# An antibody Fv against an ArsR-type helix-turn-helix protein

The surface we are going to look at consisted of two helical stretches, the loops beside them and one strand residue at the edge. It offered a mixed chemistry of acidic side chains, arginines and aromatic rings. It belonged to a bacterial HTH arsR-type domain-containing protein, and the binder covering it was an antibody Fv.

Here is the target: MVQYLSHRLDASFAALSDPTRRGVLEQLGYADASISDLAERFHMTLTGMKKHVSLLEAAGLVTTEKIGRVRICRLGRGMLDTEAAWIEQQRRIWTERFDALDAIVQELKQGDTQ

And here is the starting design: VH: QVQLQESGPGLVKPSETLSLTCTVSGFSVSDDNWHWVRQAPGKGLEWLGVIDSRGRPNYNTPFTSRLTISVDTSKNQFSLKLSSVTAADTAVYYCARYSSLRLKHWGQGTLVTVSS VL: EIVLTQSPDFQSVTPKEKVTITCRASQSIGLHLHWYQQKPDQSPKLLIKHGTSLISGIPSRFSGSGSGTDFTLTINSLEAEDAATYYCQQDKSRQLTFGQGTKLEIK

Co-folded model of the target and the binder:
Amino acid sequence: MVQYLSHRLDASFAALSDPTRRGVLEQLGYADASISDLAERFHMTLTGMKKHVSLLEAAGLVTTEKIGRVRICRLGRGMLDTEAAWIEQQRRIWTERFDALDAIVQELKQGDTQ
Amino acid sequence: QVQLQESGPGLVKPSETLSLTCTVSGFSVSDDNWHWVRQAPGKGLEWLGVIDSRGRPNYNTPFTSRLTISVDTSKNQFSLKLSSVTAADTAVYYCARYSSLRLKHWGQGTLVTVSS
Amino acid sequence: EIVLTQSPDFQSVTPKEKVTITCRASQSIGLHLHWYQQKPDQSPKLLIKHGTSLISGIPSRFSGSGSGTDFTLTINSLEAEDAATYYCQQDKSRQLTFGQGTKLEIK
């Protein structure tokens, strides 16, 4: 279970670490698109865009489907749920650490009268 | 091959609802995104809104309270309703298909005049 | 809202001259910009997609350049049939906007 989630998160965060791939996801949020259209819009070669799409698809962030001679890209069904859950868990942990530190600081201030 | 044709009344009275339908042939209205754009006489193009392939509309902000865009998949059509019209809503209304990251196909447009 | 401001609003031009129309976006839109030609009583016709890409069937005298906030449509040798109104349009945001238009007339 832990190894499976770690591998999933590694693939997702690696895929999201590139501004082109984030831009591709943003565009696919508005409308599905062929790989060739994405290549034109991002001013890159078809081969370059295919590599980006392949990385996104391997991470489950995008799906592709061949319709006739055209390969259409769509957002993946995962909705970034795993990634969002992990980030939210970290935010809770960070908040708890800062709340605990604040409590210790308040105790030290009250104890200083001695 | 893909064709869009606007239809509806050419004359609408002030305060009433303007209602237009775009009939799509050569492609399914359930795919891609479908837009309405208008042009008042002698003026520029004004984007009104879109309905996406999942049936979710997005409207140009000034029209949010008056505009409804909907889809009828059984007739392969999408529609525009604009309520409480005034003379300022007199325009040629275009429907358009958003495909391949651009407005790729346009209807011929239909003039709607708002007059008492 | 992304505002597109075209310049000039109007230009009277002589055939065979080079014509330049500019479009400035109120914020960076990358290459999410398109150029249209509209003749009287006709629907808009797409000329340039994605800032710079000429649509198939459009004469090579038309070209688009720029990215980010500053874009240019160029007609290298104006023909009489190019008398029309030209619009830029962005789809970077879900709120699509058009420029106000540039009307070209033949002297």
């Amino acid at each position: 279970m832990v190894q499976y989630l770690s591998h999933r998160l590694d693939a997702s965060f690696a895929a999201l670490s590139d501004p082109t791939r984030r831009g591709v996801l943003e565009q696919l949020g508005y409308a599905d698109a062929s790989i060739s259209d994405l290549a034109e819009r991002f001013h890159m070669t078809l081969t370059g865009m295919k590599k980006h799409v392949s990385l996104l698809e391997a991470a489950g962030l995008v799906t592709t489907e061949k319709i006739g001679r055209v390969r259409i890209c769509r957002l993946g069904r995962g909705m970034l749920d795993t990634e969002a859950a992990w980030i939210e868990q970290q935010r809770r942990i960070w908040t708890e650490r800062f709340d605990a530190l604040d409590a210790i600081v308040q105790e030290l201030k009250q104890g200083d009268t001695q | 091959q893909v064709q869009l044709q606007e239809s509806g009344p050419g004359l609408v009275k002030p305060s009433e609802t303007l209602s237009l339908t775009c009939t799509v042939s050569g492609f399914s209205v359930s795919d891609d995104n479908w837009h309405w754009v208008r042009q008042a006489p002698g003026k520029g193009l004004e984007w009104l809104g879109v309905i996406d392939s999942r049936g979710r509309p997005n409207y140009n902000t000034p029209f949010t309270s008056r505009l409804t865009i909907s889809v009828d998949t059984s007739k392969n059509q999408f529609s525009l309703k604009l309520s409480s019209v005034t003379a300022a809503d007199t325009a040629v209304y275009y429907c358009a298909r958003y495909s391949s990251l651009r407005l790729k196909h346009w209807g011929q447009g239909t003039l709607v005049t708002v007059s008492s | 809202e992304i505002v597109l401001t075209q310049s000039p609003d109007f230009q009277s031009v002589t055939p065979k001259e080079k014509v330049t129309i500019t479009c400035r976006a109120s914020q960076s839109i990358g290459l999410h910009l398109h150029w249209y030609q509209q003749k009287p009583d006709q629907s808009p016709k797409l000329l340039i997609k994605h800032g710079t890409s000429l649509i198939s069937g459009i004469p090579s005298r038309f070209s688009g350049s720029g990215s980010g906030t500053d874009f240019t449509l160029t007609i290298n040798s104006l023909e009489a049939e190019d008398a029309a109104t030209y619009y830029c349009q962005q789809d970077k945001s879900r709120q699509l906007t058009f420029g106000q238009g540039t009307k070209l007339e033949i002297k």

Nothing was measured at the bench: the structures were predicted, and each outcome was a computed judgment of the interface. I will mark heavy-chain residues with H: and light-chain residues with L:, leaving target residues without a prefix. Numbering runs sequentially along each chain and follows no antibody scheme. A script chose the substitutions, and each variant was built on, and compared with, the best design so far, which I call the baseline.

## The heavy chain around Tyr30 and Asp32

We begin with H:N33R, which replaced an asparagine that hydrogen-bonded to the backbone of Tyr30. The variant ranked lower, and the starting design remained the baseline. No reliable pose emerged, so I can only suggest that arginine was too long to reproduce that short polar contact.

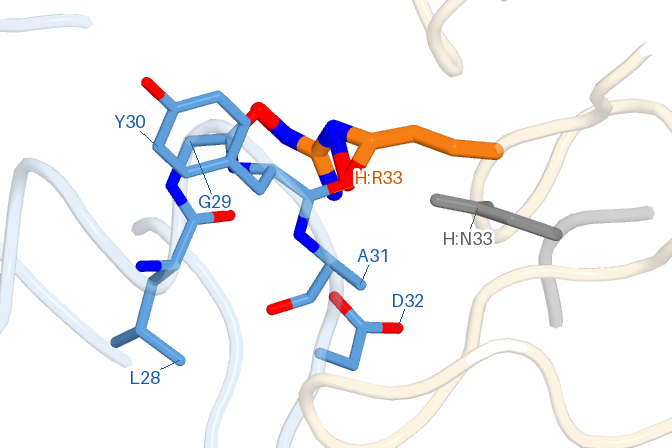
Here is H:N33R, with the old side chain in gray, the new one in orange, and target residues Leu28 through Asp32 in blue. These views use one predicted model apiece and draw its polar contacts as dashes; the text goes by what most predictions agree on, which may be fewer bonds.

H:S53K changed a CDR-H2 serine that had no consistent contact with the target. Predicted binding improved, and the lysine was carried forward. It formed a salt bridge with Asp32, while L:His50 gained a hydrogen bond to Asp37. The lysine also lay near the positive Arg74, but the attraction to Asp32 apparently outweighed that repulsion.

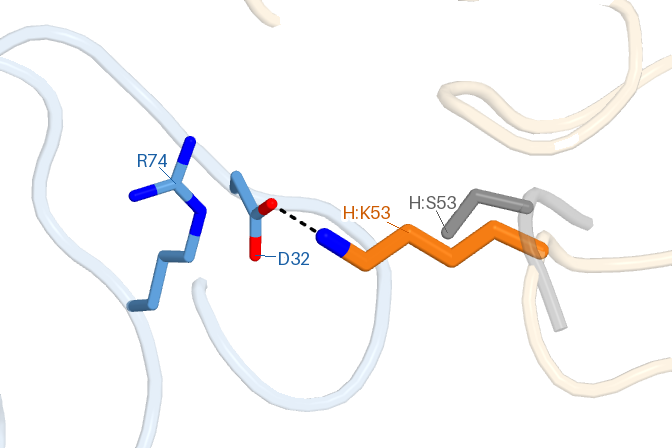
H:S53K is shown with target residues Asp32 and Arg74.

## Around Arg41 and back toward Tyr30

In CDR-H3, H:Leu101 rested against Ala33, Asp37 and Arg41, and its backbone hydrogen-bonded to Arg41. H:L101I exchanged it for its isomer. This variant ranked far lower and was dropped. It could not be placed with confidence, but isoleucine branches closer to the backbone, and that shape may have fitted poorly.

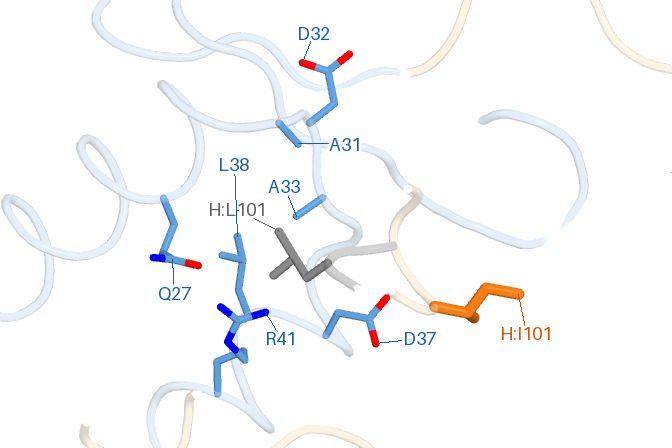
H:L101I is overlaid on the baseline pose, with target residues including Ala33, Asp37 and Arg41.

Over in CDR-L2, L:H50R replaced the histidine that hydrogen-bonded to Asp37 and lay against Glu40 and Arg41. Predicted binding was sharply reduced, so histidine stayed. The pose was uncertain. Although two acids were nearby, a long cation may have been hard to accommodate beside Arg41.

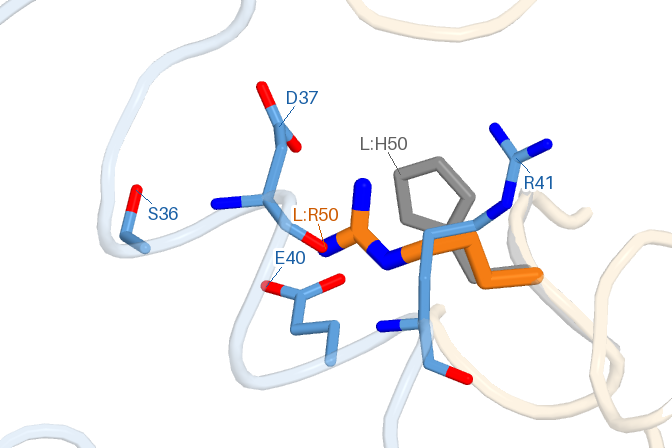
L:H50R is laid onto the baseline pose beside target residues Ser36, Asp37, Glu40 and Arg41.

H:N33K returned to the asparagine that bonded to the Tyr30 backbone. The result ranked far below the baseline and was set aside, with no dependable pose. Both long, positive replacements had now fared worse, which suggested a preference for a compact, neutral side chain here.

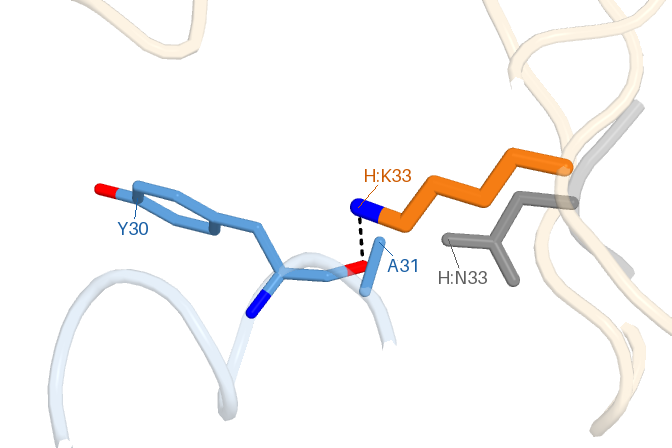
H:N33K appears with target residues Tyr30 and Ala31.

L:H34W put tryptophan in place of a CDR-L1 histidine that only grazed Arg41. It reduced predicted binding and was not kept. There was no trustworthy pose to inspect. This position usually lies near the junction of the two variable domains, where a larger ring could have disturbed neighbouring loops.

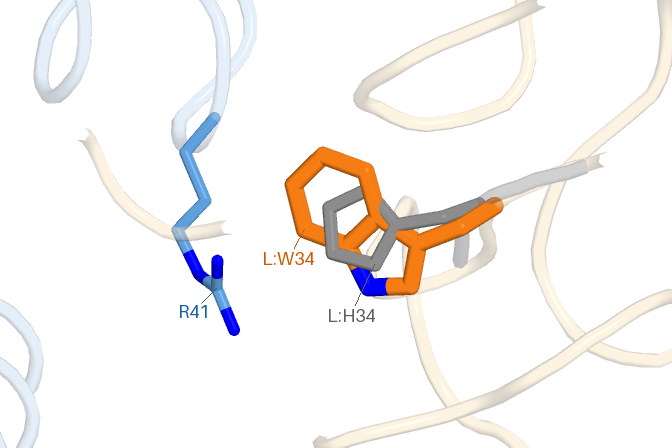
L:H34W is drawn with the target's Arg41.

Next came a pair, H:L101W and L:H32V. The leucine had touched Ala33, Asp37 and Arg41, while the histidine had hydrogen-bonded to Gln27 and leaned on Arg41. Together they ranked lower, and neither was retained. Tryptophan contacted the same three residues plus Gln27 and Leu38, and bonded to the Gln27 backbone. Valine touched only Arg41, and L:His50 switched its hydrogen bond from Asp37 to Glu40. The wider reach of tryptophan thus came with no net benefit, though either substitution could have caused the decline.

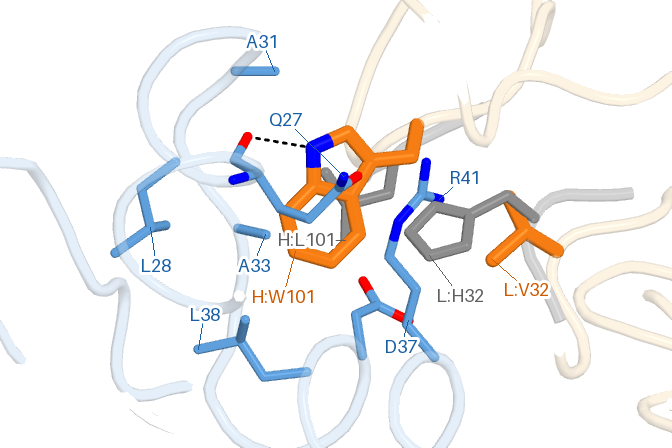
H:L101W and L:H32V are shown among target residues including Gln27, Ala33, Asp37, Leu38 and Arg41.

## The stretch from Asp37 to His43

The framework residue L:Lys49 made salt bridges with both Asp37 and Glu40, and L:K49R changed its shape while preserving its charge. Predicted binding fell steeply, and lysine was kept. With no firm pose, my inference is that the broad guanidinium group could not sit between the acids as lysine's small amino group had.

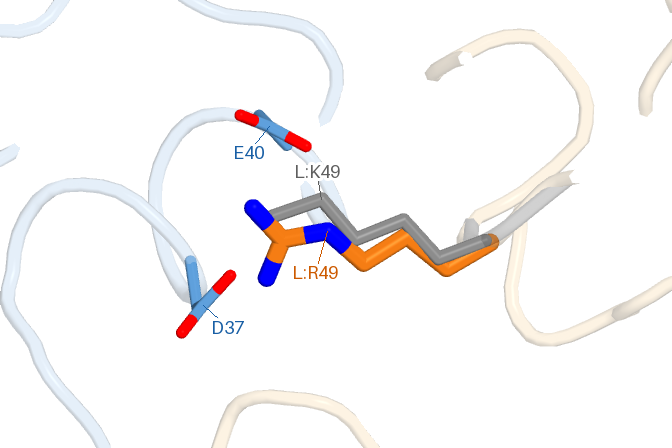
L:K49R is superimposed on the baseline pose with target residues Asp37 and Glu40.

L:L31Y replaced a CDR-L1 leucine lying against Arg41 and His43. This one ranked higher and became the baseline. Tyrosine preserved both contacts and added a hydrogen bond to His43, so a ring with a polar tip probably suited this polar edge better.

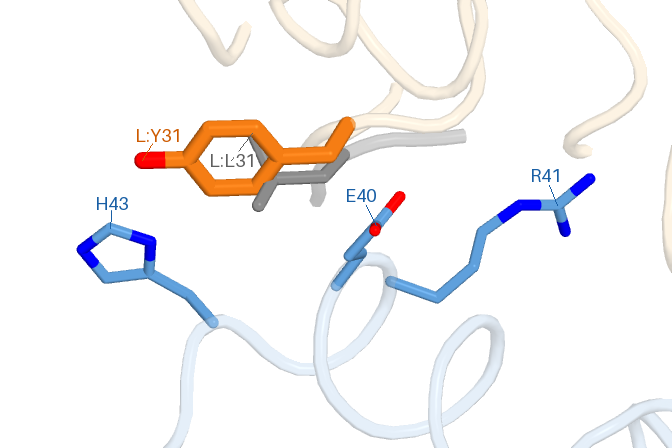
L:L31Y is seen with target residues Glu40, Arg41 and His43.

H:R102Y and L:H32F were then made together. The arginine had formed a salt bridge with Asp37, and the histidine had hydrogen-bonded to Gln27 and Arg41. Predicted binding was improved, and both went forward. The pose shifted: phenylalanine settled against Gln27, Arg41 and Phe42, while the tyrosine found no steady partner at this stage. H:Leu101 reached Leu38, and CDR-L2 gained contacts with His43, although L:Lys49 and L:His50 lost their bonds to Asp37. Better packing may have repaid those polar losses, but neither substitution was tested alone.

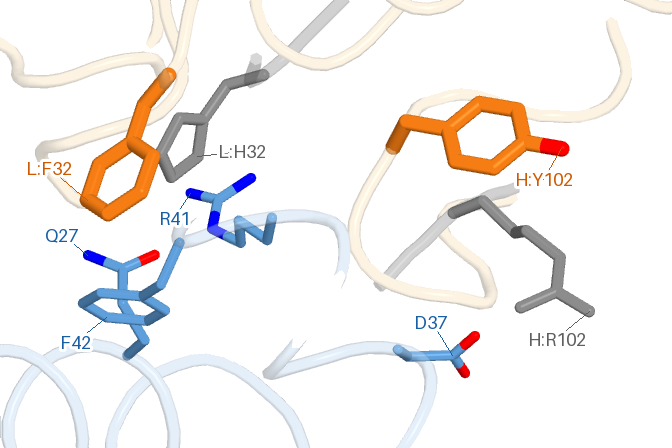
L:H32F and H:R102Y appear with target residues Gln27, Asp37, Arg41 and Phe42.

## CDR-L3, facing Tyr30 and Arg41

L:R94G removed a side chain that had rested on Tyr30. The variant ranked higher, and glycine joined the baseline. It hardly touched Tyr30, and the gains appeared in the other chain, where H:Ser100 made a backbone-to-backbone hydrogen bond with Asp32 and bonded to both the backbone and side chain of Ser34. Meanwhile, H:Leu101 let go of Asp37 and Leu38. Perhaps less bulk or more flexibility in CDR-L3 let CDR-H3 settle against the target's loop.

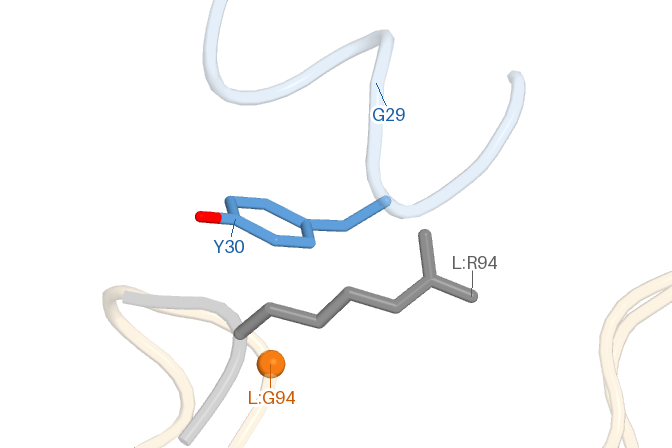
L:R94G is shown beside target residues Gly29 and Tyr30.

L:Asp91 held Arg41 through a salt bridge and a backbone hydrogen bond, and L:D91E lengthened it by one methylene. A large reduction in predicted binding followed, so aspartate stayed. Glutamate still made the salt bridge, but the backbone bond was gone. H:Leu101 also lost Gln27 and Ala31, and L:Phe32 lost Phe42. The extra length probably preserved the charge pair at the expense of the surrounding fit.

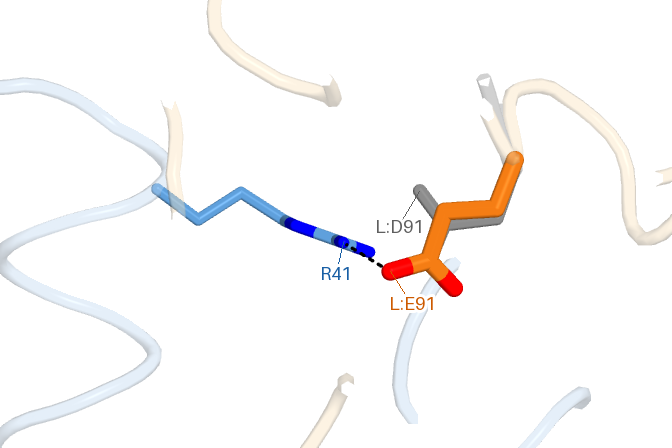
L:D91E is pictured with the target's Arg41.

## The acidic side chains and their neighbours

L:H50R was tried again on this newer baseline, where the histidine bonded to Asp37 and nestled against Asp37, Glu40 and Arg41. It again ranked far lower and was discarded. This time there was a pose to read. Arginine made a salt bridge with Glu40 and a backbone hydrogen bond to His43, but it left Asp37, and H:Ser100 lost its bonds to Asp32 and Ser34. The longer side chain seemed to gain its local contacts at a cost across the interface.

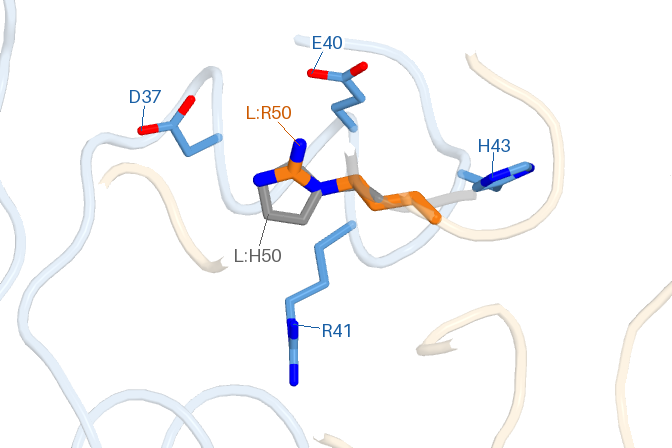
L:H50R is drawn with target residues Asp37, Glu40, Arg41 and His43.

Another variant combined H:Y98Q with L:K49N. The tyrosine had lain against Ala31, and the lysine was by now bridging both Asp37 and Glu40 again. Predicted binding was greatly reduced, leaving the baseline as it was. Glutamine only brushed Ala31, asparagine scarcely reached Glu40, and H:Ser100 lost some of its hydrogen bonds. Lost packing and lost charge pairing were both plausible causes, which this variant alone could not separate.

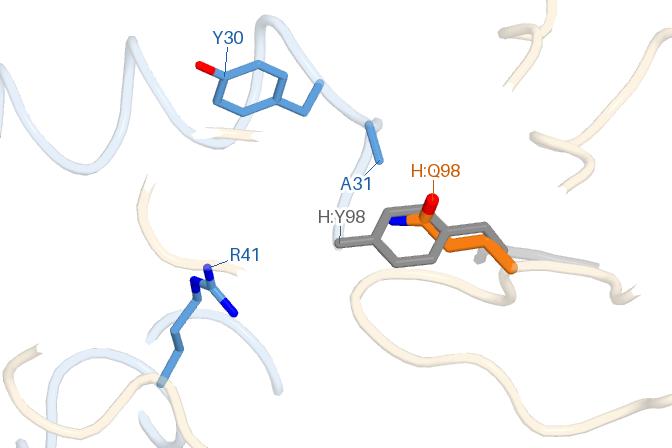
H:Y98Q is shown with target residues Tyr30, Ala31 and Arg41.

H:K53Y with L:Y31S altered the lysine paired with Asp32 and the tyrosine resting on His43. The combination ranked lower and was not adopted. The new H:Tyr53 touched and hydrogen-bonded to Asp32, while L:Ser31 bonded to the Arg41 backbone. H:Ser100 again lost Asp32 and Ser34. The new hydrogen bonds apparently did not make up for a salt bridge and a ring contact, though the share of each substitution was unknown.

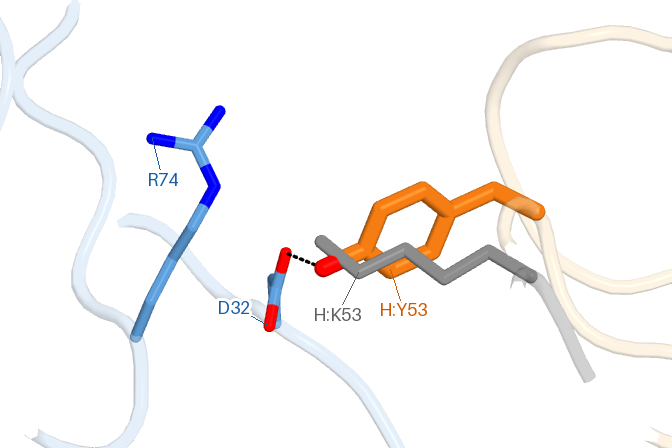
H:K53Y appears beside target residues Asp32 and Arg74.

L:K49N was also made alone, replacing the lysine between Asp37 and Glu40. Predicted binding was reduced, and the lysine remained. Asparagine made no lasting contact, and H:Ser100 lost the same bonds to the loop. A short, neutral side chain presumably could neither reach nor complement the acids. Because the drop was milder than when H:Y98Q accompanied it, losing H:Tyr98 had probably carried a cost of its own.

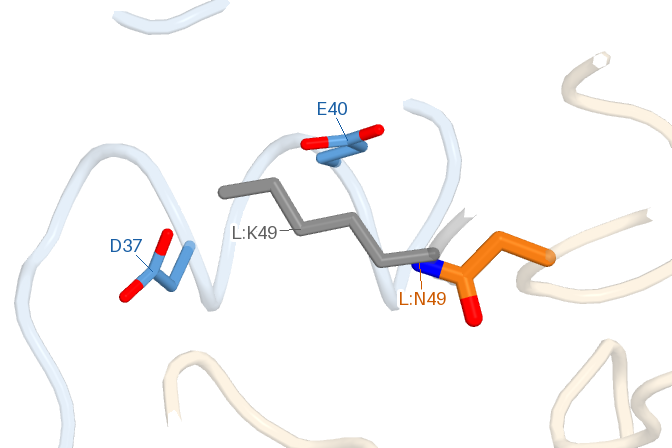
L:K49N is seen with target residues Asp37 and Glu40.

## The whole interface

The best design overall was the baseline established by L:R94G, which also carried H:S53K, H:R102Y, L:L31Y and L:H32F. It ranked far higher than the start, and its interface was predicted with confidence.

Here is its sequence: VH: QVQLQESGPGLVKPSETLSLTCTVSGFSVSDDNWHWVRQAPGKGLEWLGVIDKRGRPNYNTPFTSRLTISVDTSKNQFSLKLSSVTAADTAVYYCARYSSLYLKHWGQGTLVTVSS VL: EIVLTQSPDFQSVTPKEKVTITCRASQSIGYFLHWYQQKPDQSPKLLIKHGTSLISGIPSRFSGSGSGTDFTLTINSLEAEDAATYYCQQDKSGQLTFGQGTKLEIK

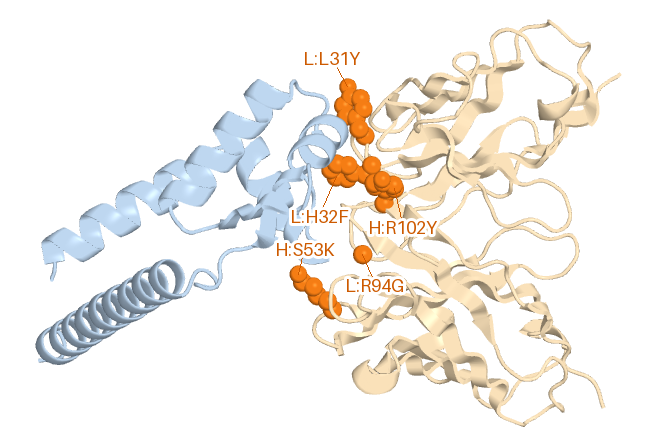
The final complex is shown with the target in pale blue, the binder in pale orange and the side chains that differ from the start as orange spheres.

So what did this target want from a binder? The predictions favored a close fit around Arg41, with leucine at H:101, phenylalanine at L:32, histidine at L:50 and the short acid aspartate at L:91. They favored lysines facing the target's acids, at H:53 for Asp32 and at L:49 for Asp37 and Glu40. Tyrosines covered other parts of the site, with L:31 on His43, H:98 on Ala31 and, in the final model, H:102 on Asp37. Small polar residues supplied hydrogen bonds, H:Asn33 to the Tyr30 backbone and H:Ser100 to Asp32, Ser34 and Asp37, while glycine was preferred to arginine at L:94.

The predictions argued against long cations at H:33, arginine at L:50, tryptophan at L:34 and a short, neutral residue at L:49. They also warned against assuming that a similar side chain would do: H:L101I, L:K49R and L:D91E each preserved the general chemistry, and each greatly reduced predicted binding.